Changes to a minibinder against YtfE

The target was the iron-sulfur cluster repair protein YtfE from Yersinia pseudotuberculosis serotype IB.

Target sequence: MDYRNQSLGALAIAIPQATKLFRQHQLDFCCGGKQTLLRAANKLNLDIDALEAQLSALQTEPHSSEDWQQQPLTNLISFIISRYHDRHREQLPELVLMAEKVERVHGEKPTCPRGLAAELSAILEELTQHMYKEEQILFPMIQRGMGSQASGPIFVMEAEHDAVGQQLEVVKQLTQNVTPPEGACNTWRALYTGINEFITDLMEHIHLENNLLFPRALRGE

Starting binder sequence: RKEELKQMRKIYESLREQAENFTSDDAFFEFFYLIKLSISDEHPLKPFMEEIDGIMEEYKEGNKSEDEAREALKRVLKKMEKFLKENE

Here is the predicted structure of the unmutated complex.
Amino acid sequence: MDYRNQSLGALAIAIPQATKLFRQHQLDFCCGGKQTLLRAANKLNLDIDALEAQLSALQTEPHSSEDWQQQPLTNLISFIISRYHDRHREQLPELVLMAEKVERVHGEKPTCPRGLAAELSAILEELTQHMYKEEQILFPMIQRGMGSQASGPIFVMEAEHDAVGQQLEVVKQLTQNVTPPEGACNTWRALYTGINEFITDLMEHIHLENNLLFPRALRGE
Amino acid sequence: RKEELKQMRKIYESLREQAENFTSDDAFFEFFYLIKLSISDEHPLKPFMEEIDGIMEEYKEGNKSEDEAREALKRVLKKMEKFLKENE
């Protein structure tokens, strides 16, 4: 298999375990999933031969992940809502509250992530509206078999995925790449653990939508 | 700036494609509603969305036939295309 000339999104679909590898190397497989592995690796000055060897090894490992390429789109949509949309709605408000507490209690420390609660609150508000549009308008269009007519709505949703990706970079900047400072209290450490879980989940969520759901919908599936 | 024009071109192309297939089904209405919810009041295409919204309202009220609405939509889309060309 020629890995380097395949897109990050296609590789992530074919080798689901590759998303962890891509995250570890800061390869943008979700919003930038149309880039080839070679182009993306060159931008980051990564060793393409090493990446291909790691992908080959992952492909030979047993795994239990769902094969969404074989599932009806209705099943994929239900999974995205329950595993990602519902979880984001549950988790993000708690992260905002925790960030507010950390900023209030540790505001005098130079490592305080000042502005983090505001940024997470903005993400929560925008992602809530984004998921509402998908759940109330776009996903029902797809489920009624109208996905091939949804190129405009899909493009708008993909643009919003790019926007939230930019907001995640601000979160990483405010938190020193989501790394708790030396001596951080339990709440501070729990906050950053939760933020890392949210970022990981959101990248998987966007990957499934951008690289699998939306292309299949556009093909009329 | 270049990304903004690309976004506007894609919105225009999607609206044009849907308008050519315009029937009395829900696809165009739901698609347009999603776009309307997704752009800000300061968006360069907002005035065109307001024109389309007015056409759609007249159609829903029975003040335009399907054919009249389709032709009115095409006229707004021509204005939108001209706007985009002038801003390239």

All structures and binding outcomes here were predicted by computer, and none was measured experimentally.

Design 1 changed the binder's second helix with E30->V and F31->M. E30 had rested against target M141 and formed a salt bridge with target R144, while F31 lay over target G152 and P153. In silico, affinity declined sharply relative to the running best, the starting binder. The variant could not be placed reliably, and neither change could be singled out.

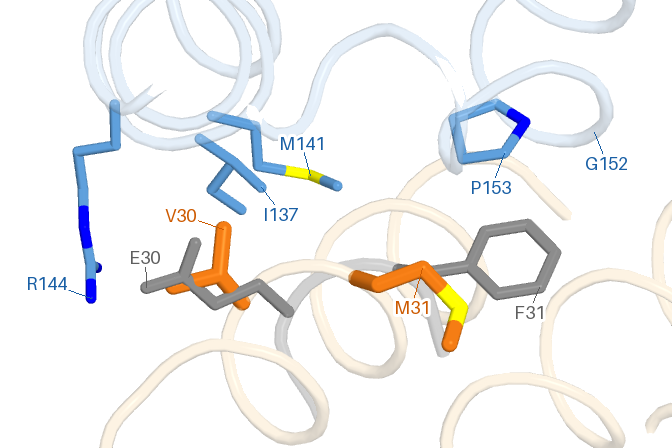
E30->V and F31->M, with old side chains in gray, new ones in orange and target residues, including M141, R144, G152 and P153, in blue. The close-ups each come from a single predicted structure, whose polar contacts are dashed; the text follows the consensus of the predictions, so the two can differ.

Design 2 combined S14->Q, Q18->S and S38->Q. All three original residues had hydrogen-bonded to the target: S14 to S151 and the G152 backbone, Q18 to the Q149 backbone, and S38 to K133. The variant looked like a far worse binder than the running best in the prediction. Its position was uncertain. The side chains stayed polar, but their altered lengths may have misplaced the hydrogen-bonding groups.

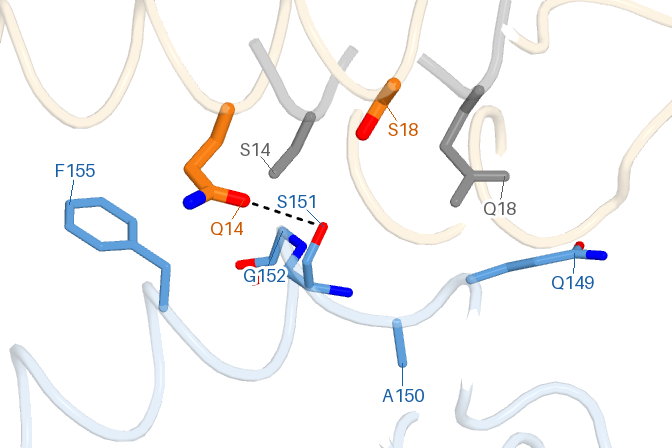
S14->Q and Q18->S near target Q149, S151 and G152.

Design 3 made one change, L37->A, at a second-helix residue that had leaned against target K133. Relative to the running best, this made the predicted interaction weaker. No dependable binding arrangement emerged. Alanine was probably too short to cover the hydrocarbon part of the lysine.

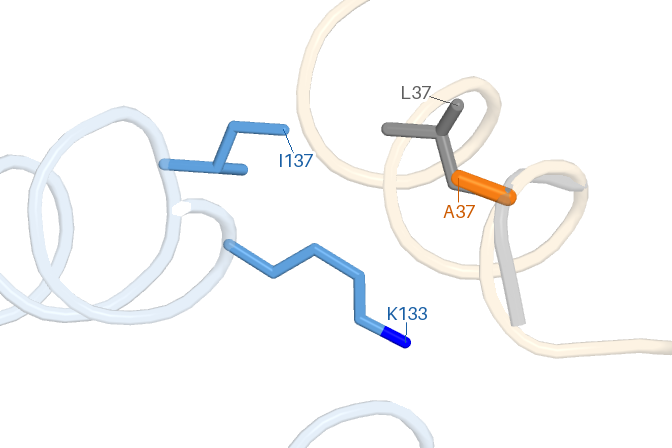
L37->A beside target K133 and I137.

Design 4 carried Q18->F, L34->W and S38->T. Q18 and S38 had hydrogen-bonded to target Q149 and K133, and L34, in the second helix, had touched target I137 and P153. Computed affinity fell far below that of the running best. There was no trustworthy complex to inspect. Tryptophan may have crowded the interface, although the other changes could also have been responsible.

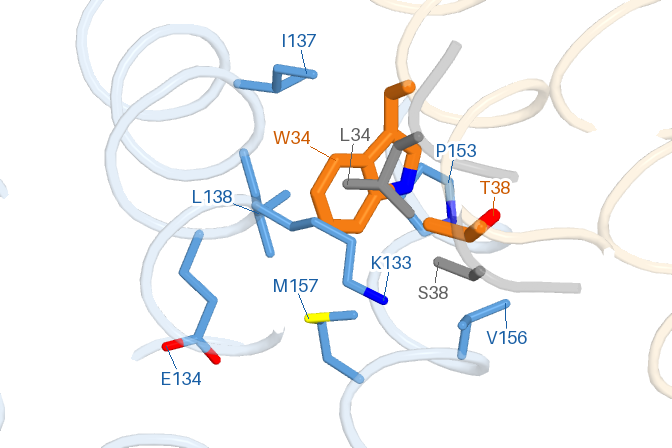
L34->W and S38->T with target K133, I137 and P153.

Design 5 introduced K10->T in the first helix, where lysine had lain against target F155. As modelled, it looked like neither a better nor a worse binder than the running best, and it was not kept. Threonine still touched F155, suggesting that this contact needed no positive charge. Elsewhere, binder L34 gained contact with target M157, and binder S14 lost its hydrogen bond to target G152.

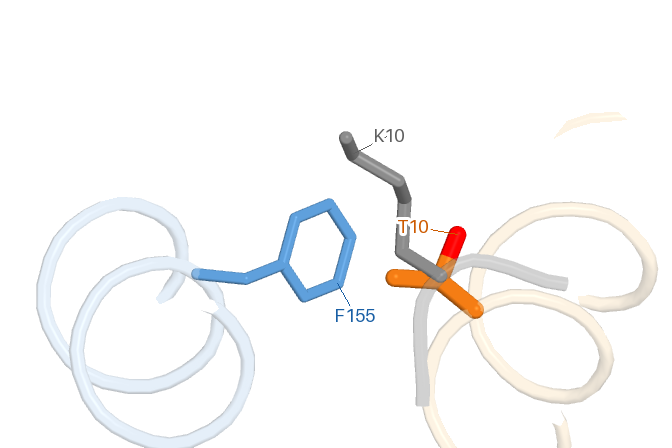
K10->T next to target F155.

Design 6 tested E30->W alone, replacing the glutamate that met target M141 and R144. Relative to the running best, the change made the predicted interaction much weaker. The binder had no well-defined placement. Tryptophan could not form the salt bridge, and its bulky ring may have fitted poorly there.

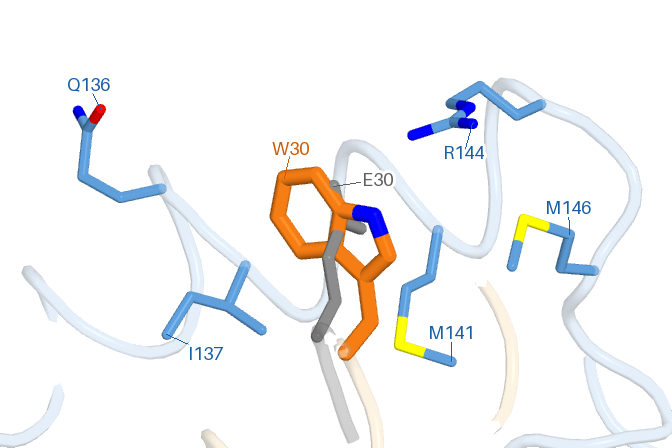
E30->W with target M141, R144 and M146.

Design 7 paired A27->R with E30->M. In the second helix, A27 had touched target M146, and E30 had engaged target M141 and R144. In silico, affinity dropped steeply relative to the running best. The new contacts could not be read with confidence, but a long, charged arginine plausibly suited the methionine surface less well than alanine did.

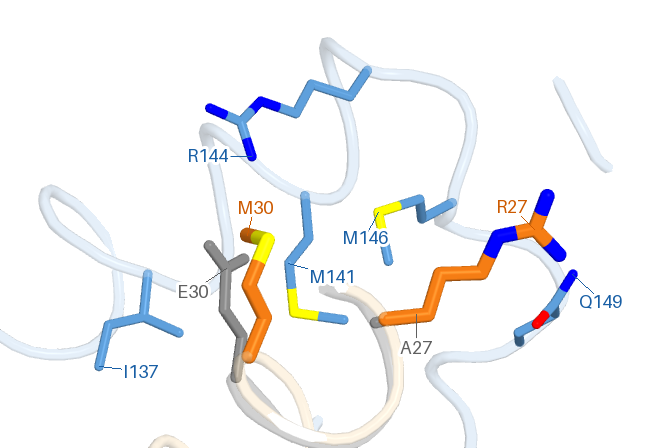
A27->R and E30->M near target M141, R144 and M146.

Design 8 made the single change F31->S, removing the ring that lay over target G152 and P153. The modelled variant looked like a far better binder than the running best and took its place. Serine kept the contact with P153 but not with G152. Glycine has no side chain and lets a neighbouring helix come close, so a small binder residue may have allowed a snugger fit.

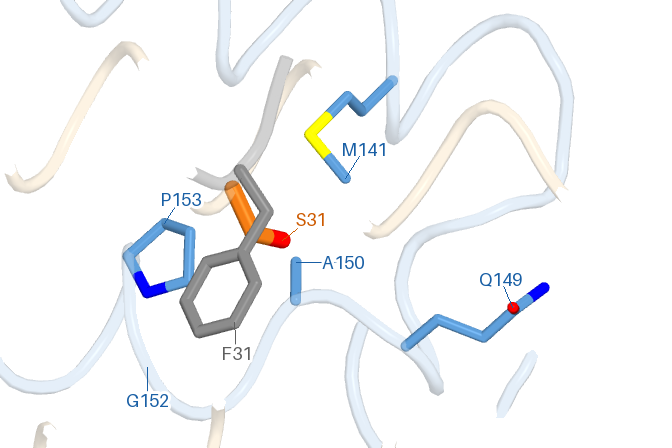
F31->S opposite target G152 and P153.

Design 9 added D26->N and E30->P to the S31 binder. D26, in a loop, had only grazed target M146, while E30 met target M141 and R144. Relative to the running best, the pair made the predicted interaction stronger, and both were carried forward. N26 still grazed M146, and P30 touched M141 with no salt bridge, so that bridge appeared dispensable in this background. Proline is compact and often suits the first turn of a helix, which may distinguish it from the earlier replacements, though its effect was not isolated.

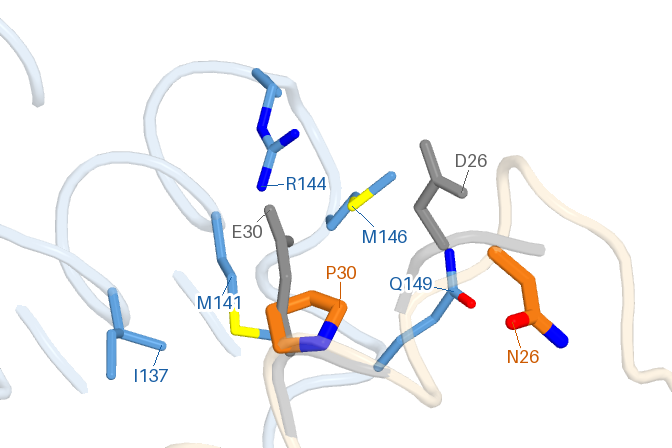
D26->N and E30->P with target M141, R144 and M146.

Design 10 combined L34->F with L45->I. L34 had nestled among target K133, I137, L138, P153 and V156, while L45, in the third helix, had no consistent target contact. Computed affinity declined relative to the running best. F34 kept those neighbours and added target M157, and I45 stayed out of the interface. The contacts did not explain the decline.

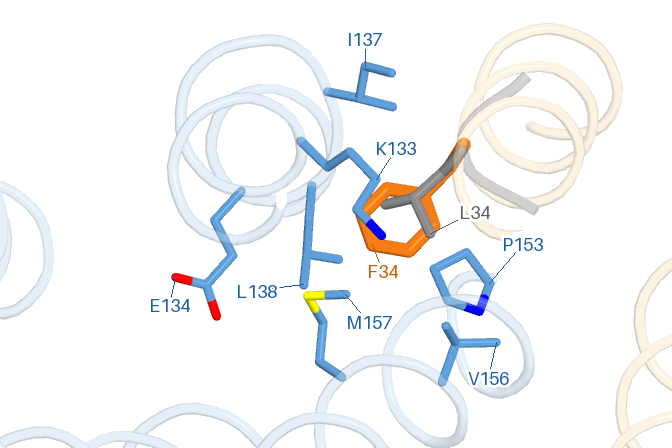
L34->F among target K133, I137, L138, P153, V156 and M157.

Design 11 carried Q7->A, Q18->L and D25->E. In the first helix, Q7 had touched target F155 and Q18 had hydrogen-bonded to the target Q149 backbone. Loop residue D25 had brushed target M146. In the prediction, the variant looked like a better binder than the running best, and all three changes were kept. A7 still touched F155, L18 lay against Q149, and E25 remained marginal. The backbone of binder A27 gained a hydrogen bond to Q149, while binder S14 lost its bond to target G152. A better fit around Q149 may have helped, but no single change could be credited.

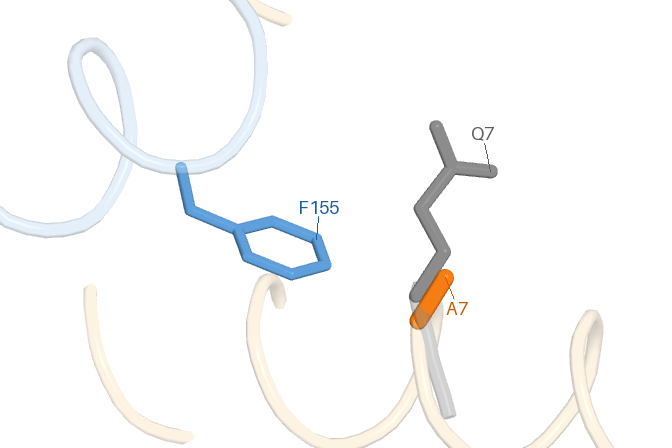
Q7->A beside target F155.

Design 12 paired L34->F with I39->F. In the running best, L34 touched target K133, I137, P153, V156 and M157, and loop residue I39 had no lasting target contact. The changes made the predicted interaction much weaker. F34 added target L138, binder S31 gained a hydrogen bond to the target Q149 backbone, and F39 did not engage the target. The rings may have strained the interface or the binder's own fold.

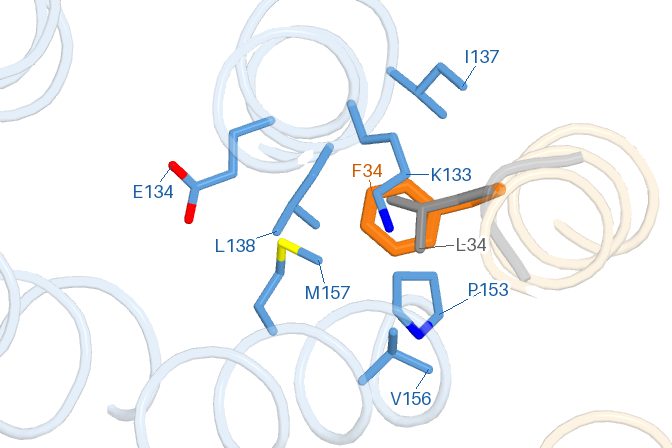
L34->F with target I137, L138, P153 and M157.

Design 13 combined L34->F with M56->V. L34 had the same target neighbours, and M56, in the third helix, lay outside the interface. In silico, affinity declined relative to the running best. F34 again reached target L138 and binder S31 bonded to target Q149, while V56 remained uninvolved. The rigid ring perhaps fitted less comfortably than leucine despite touching more.

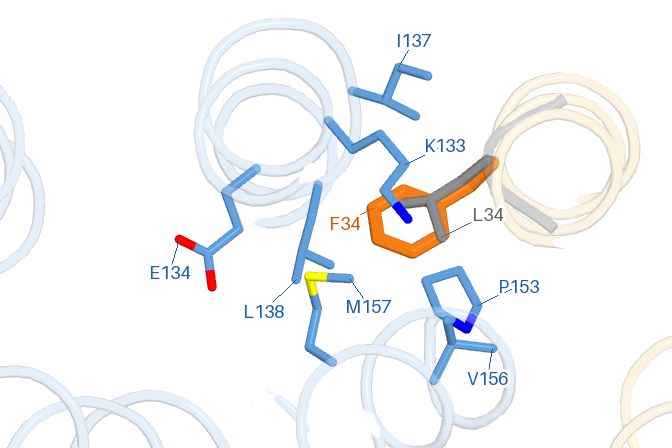
L34->F near target K133, L138 and V156.

Design 14 carried N21->S, A27->G and L34->F. N21, in the first helix, had no regular target partner. A27 had touched target M146 and Q149, and L34 sat by target I137 and P153. The modelled variant looked like a worse binder than the running best. G27 kept the backbone hydrogen bond to Q149 but lost alanine's packing, F34 added target L138, and S21 gained nothing. Losing the methyl group may have cost both contact and helix stability, though F34 could also explain the result.

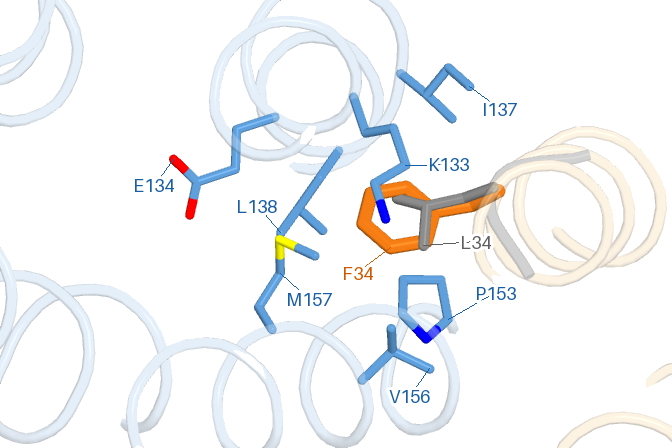
L34->F beside target I137, L138 and P153.

Design 15 paired E25->N with A27->R. E25 had skimmed target M146, and A27 had fitted against target M146 and Q149, hydrogen-bonding to the latter through its backbone. Relative to the running best, the pair made the computed interaction far weaker. No reliable complex emerged. Both designs containing R27 had now fared badly, suggesting little room for arginine, although it was never tested alone.

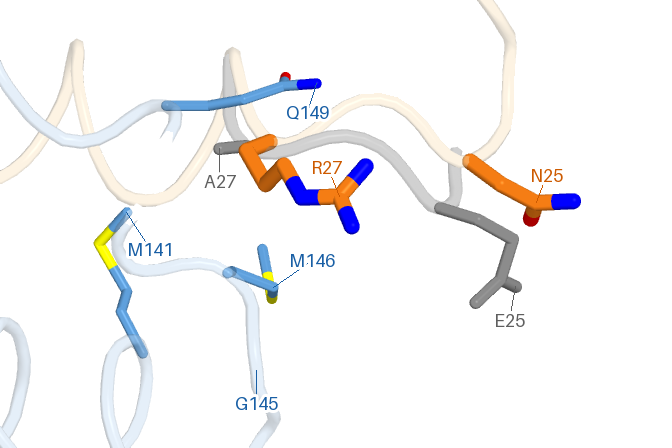
E25->N and A27->R near target M146 and Q149.

Design 16 changed the first helix with A7->N and S14->R. A7 had touched target F155, and S14 had made only glancing contact with target S151 and G152. Predicted affinity fell steeply relative to the running best. The binder's placement was unresolved. As with glutamine earlier, a longer side chain at position 14 may have run into the target helix.

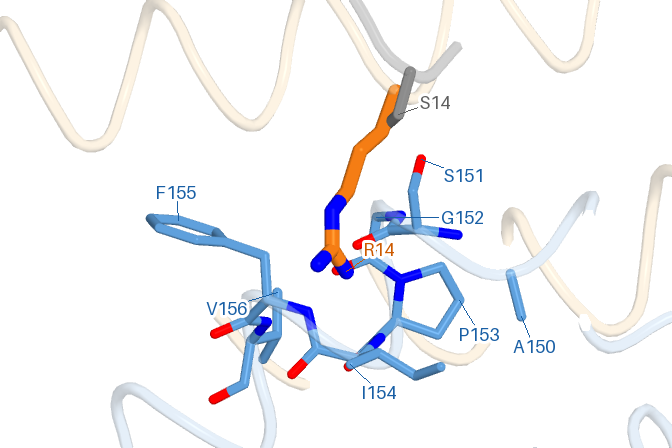
S14->R, with the variant laid onto the earlier design's pose, near target S151, G152 and F155.

Design 17 combined L34->F, K36->H and A69->T. L34 had contacted target K133, I137, P153, V156 and M157, while K36 and A69, in the second and fourth helices, had no persistent target contacts. In the prediction, the variant looked like a worse binder than the running best. H36 and T69 stayed uninvolved, F34 added target L138, and binder S31 bonded to the target Q149 backbone. Repeated losses with different accompanying changes pointed to F34 as the likely liability.

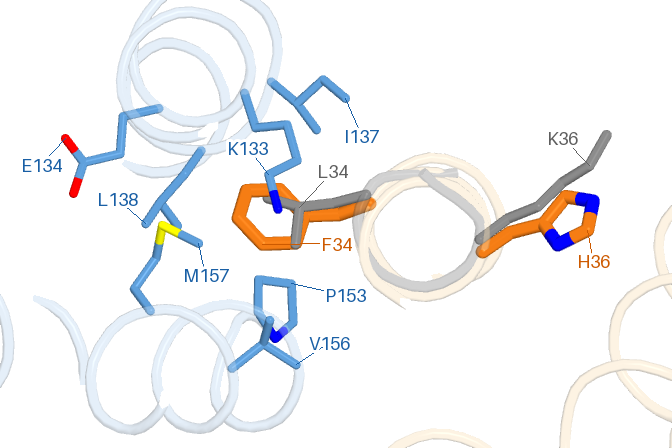
L34->F and K36->H with target K133, I137, L138 and M157.

The overall best was design 11, predicted to bind far better than the start, with a confidently modelled interface. It carried Q7->A, Q18->L, D25->E, D26->N, E30->P and F31->S.

Final binder sequence: RKEELKAMRKIYESLRELAENFTSENAFFPSFYLIKLSISDEHPLKPFMEEIDGIMEEYKEGNKSEDEAREALKRVLKKMEKFLKENE

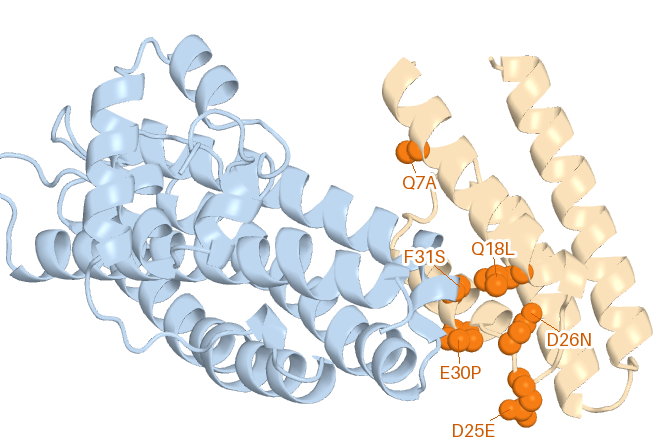
The whole final complex, with the target in pale blue, the binder in pale orange and side chains that differ from the start as orange spheres.

The predictions favored a binder whose second helix laid compact side chains against a largely nonpolar, helical patch of YtfE. Small residues suited one end: A27 against target M146 and Q149, P30 against target M141, and S31 against target P153, with F31->S the only gain traced to a single change. Leucine suited position 34, among target K133, I137, P153, V156 and M157, flanked by Y33 on target I137 and I35 on target G152. Target K133 was met by the nonpolar L37, where alanine did worse, and by a hydrogen bond from S38. In the first helix, A7 and either lysine or threonine at position 10 served against target F155, and L18 covered target Q149.

The predictions disfavored tryptophan at binder position 30 and phenylalanine at 31. On the weaker evidence of combined changes, they also argued against long side chains at 14, arginine or glycine at 27, valine or methionine at 30, and aromatic rings at 34. Overall, they favored a close fit over added bulk, even when the bulk touched more of the target.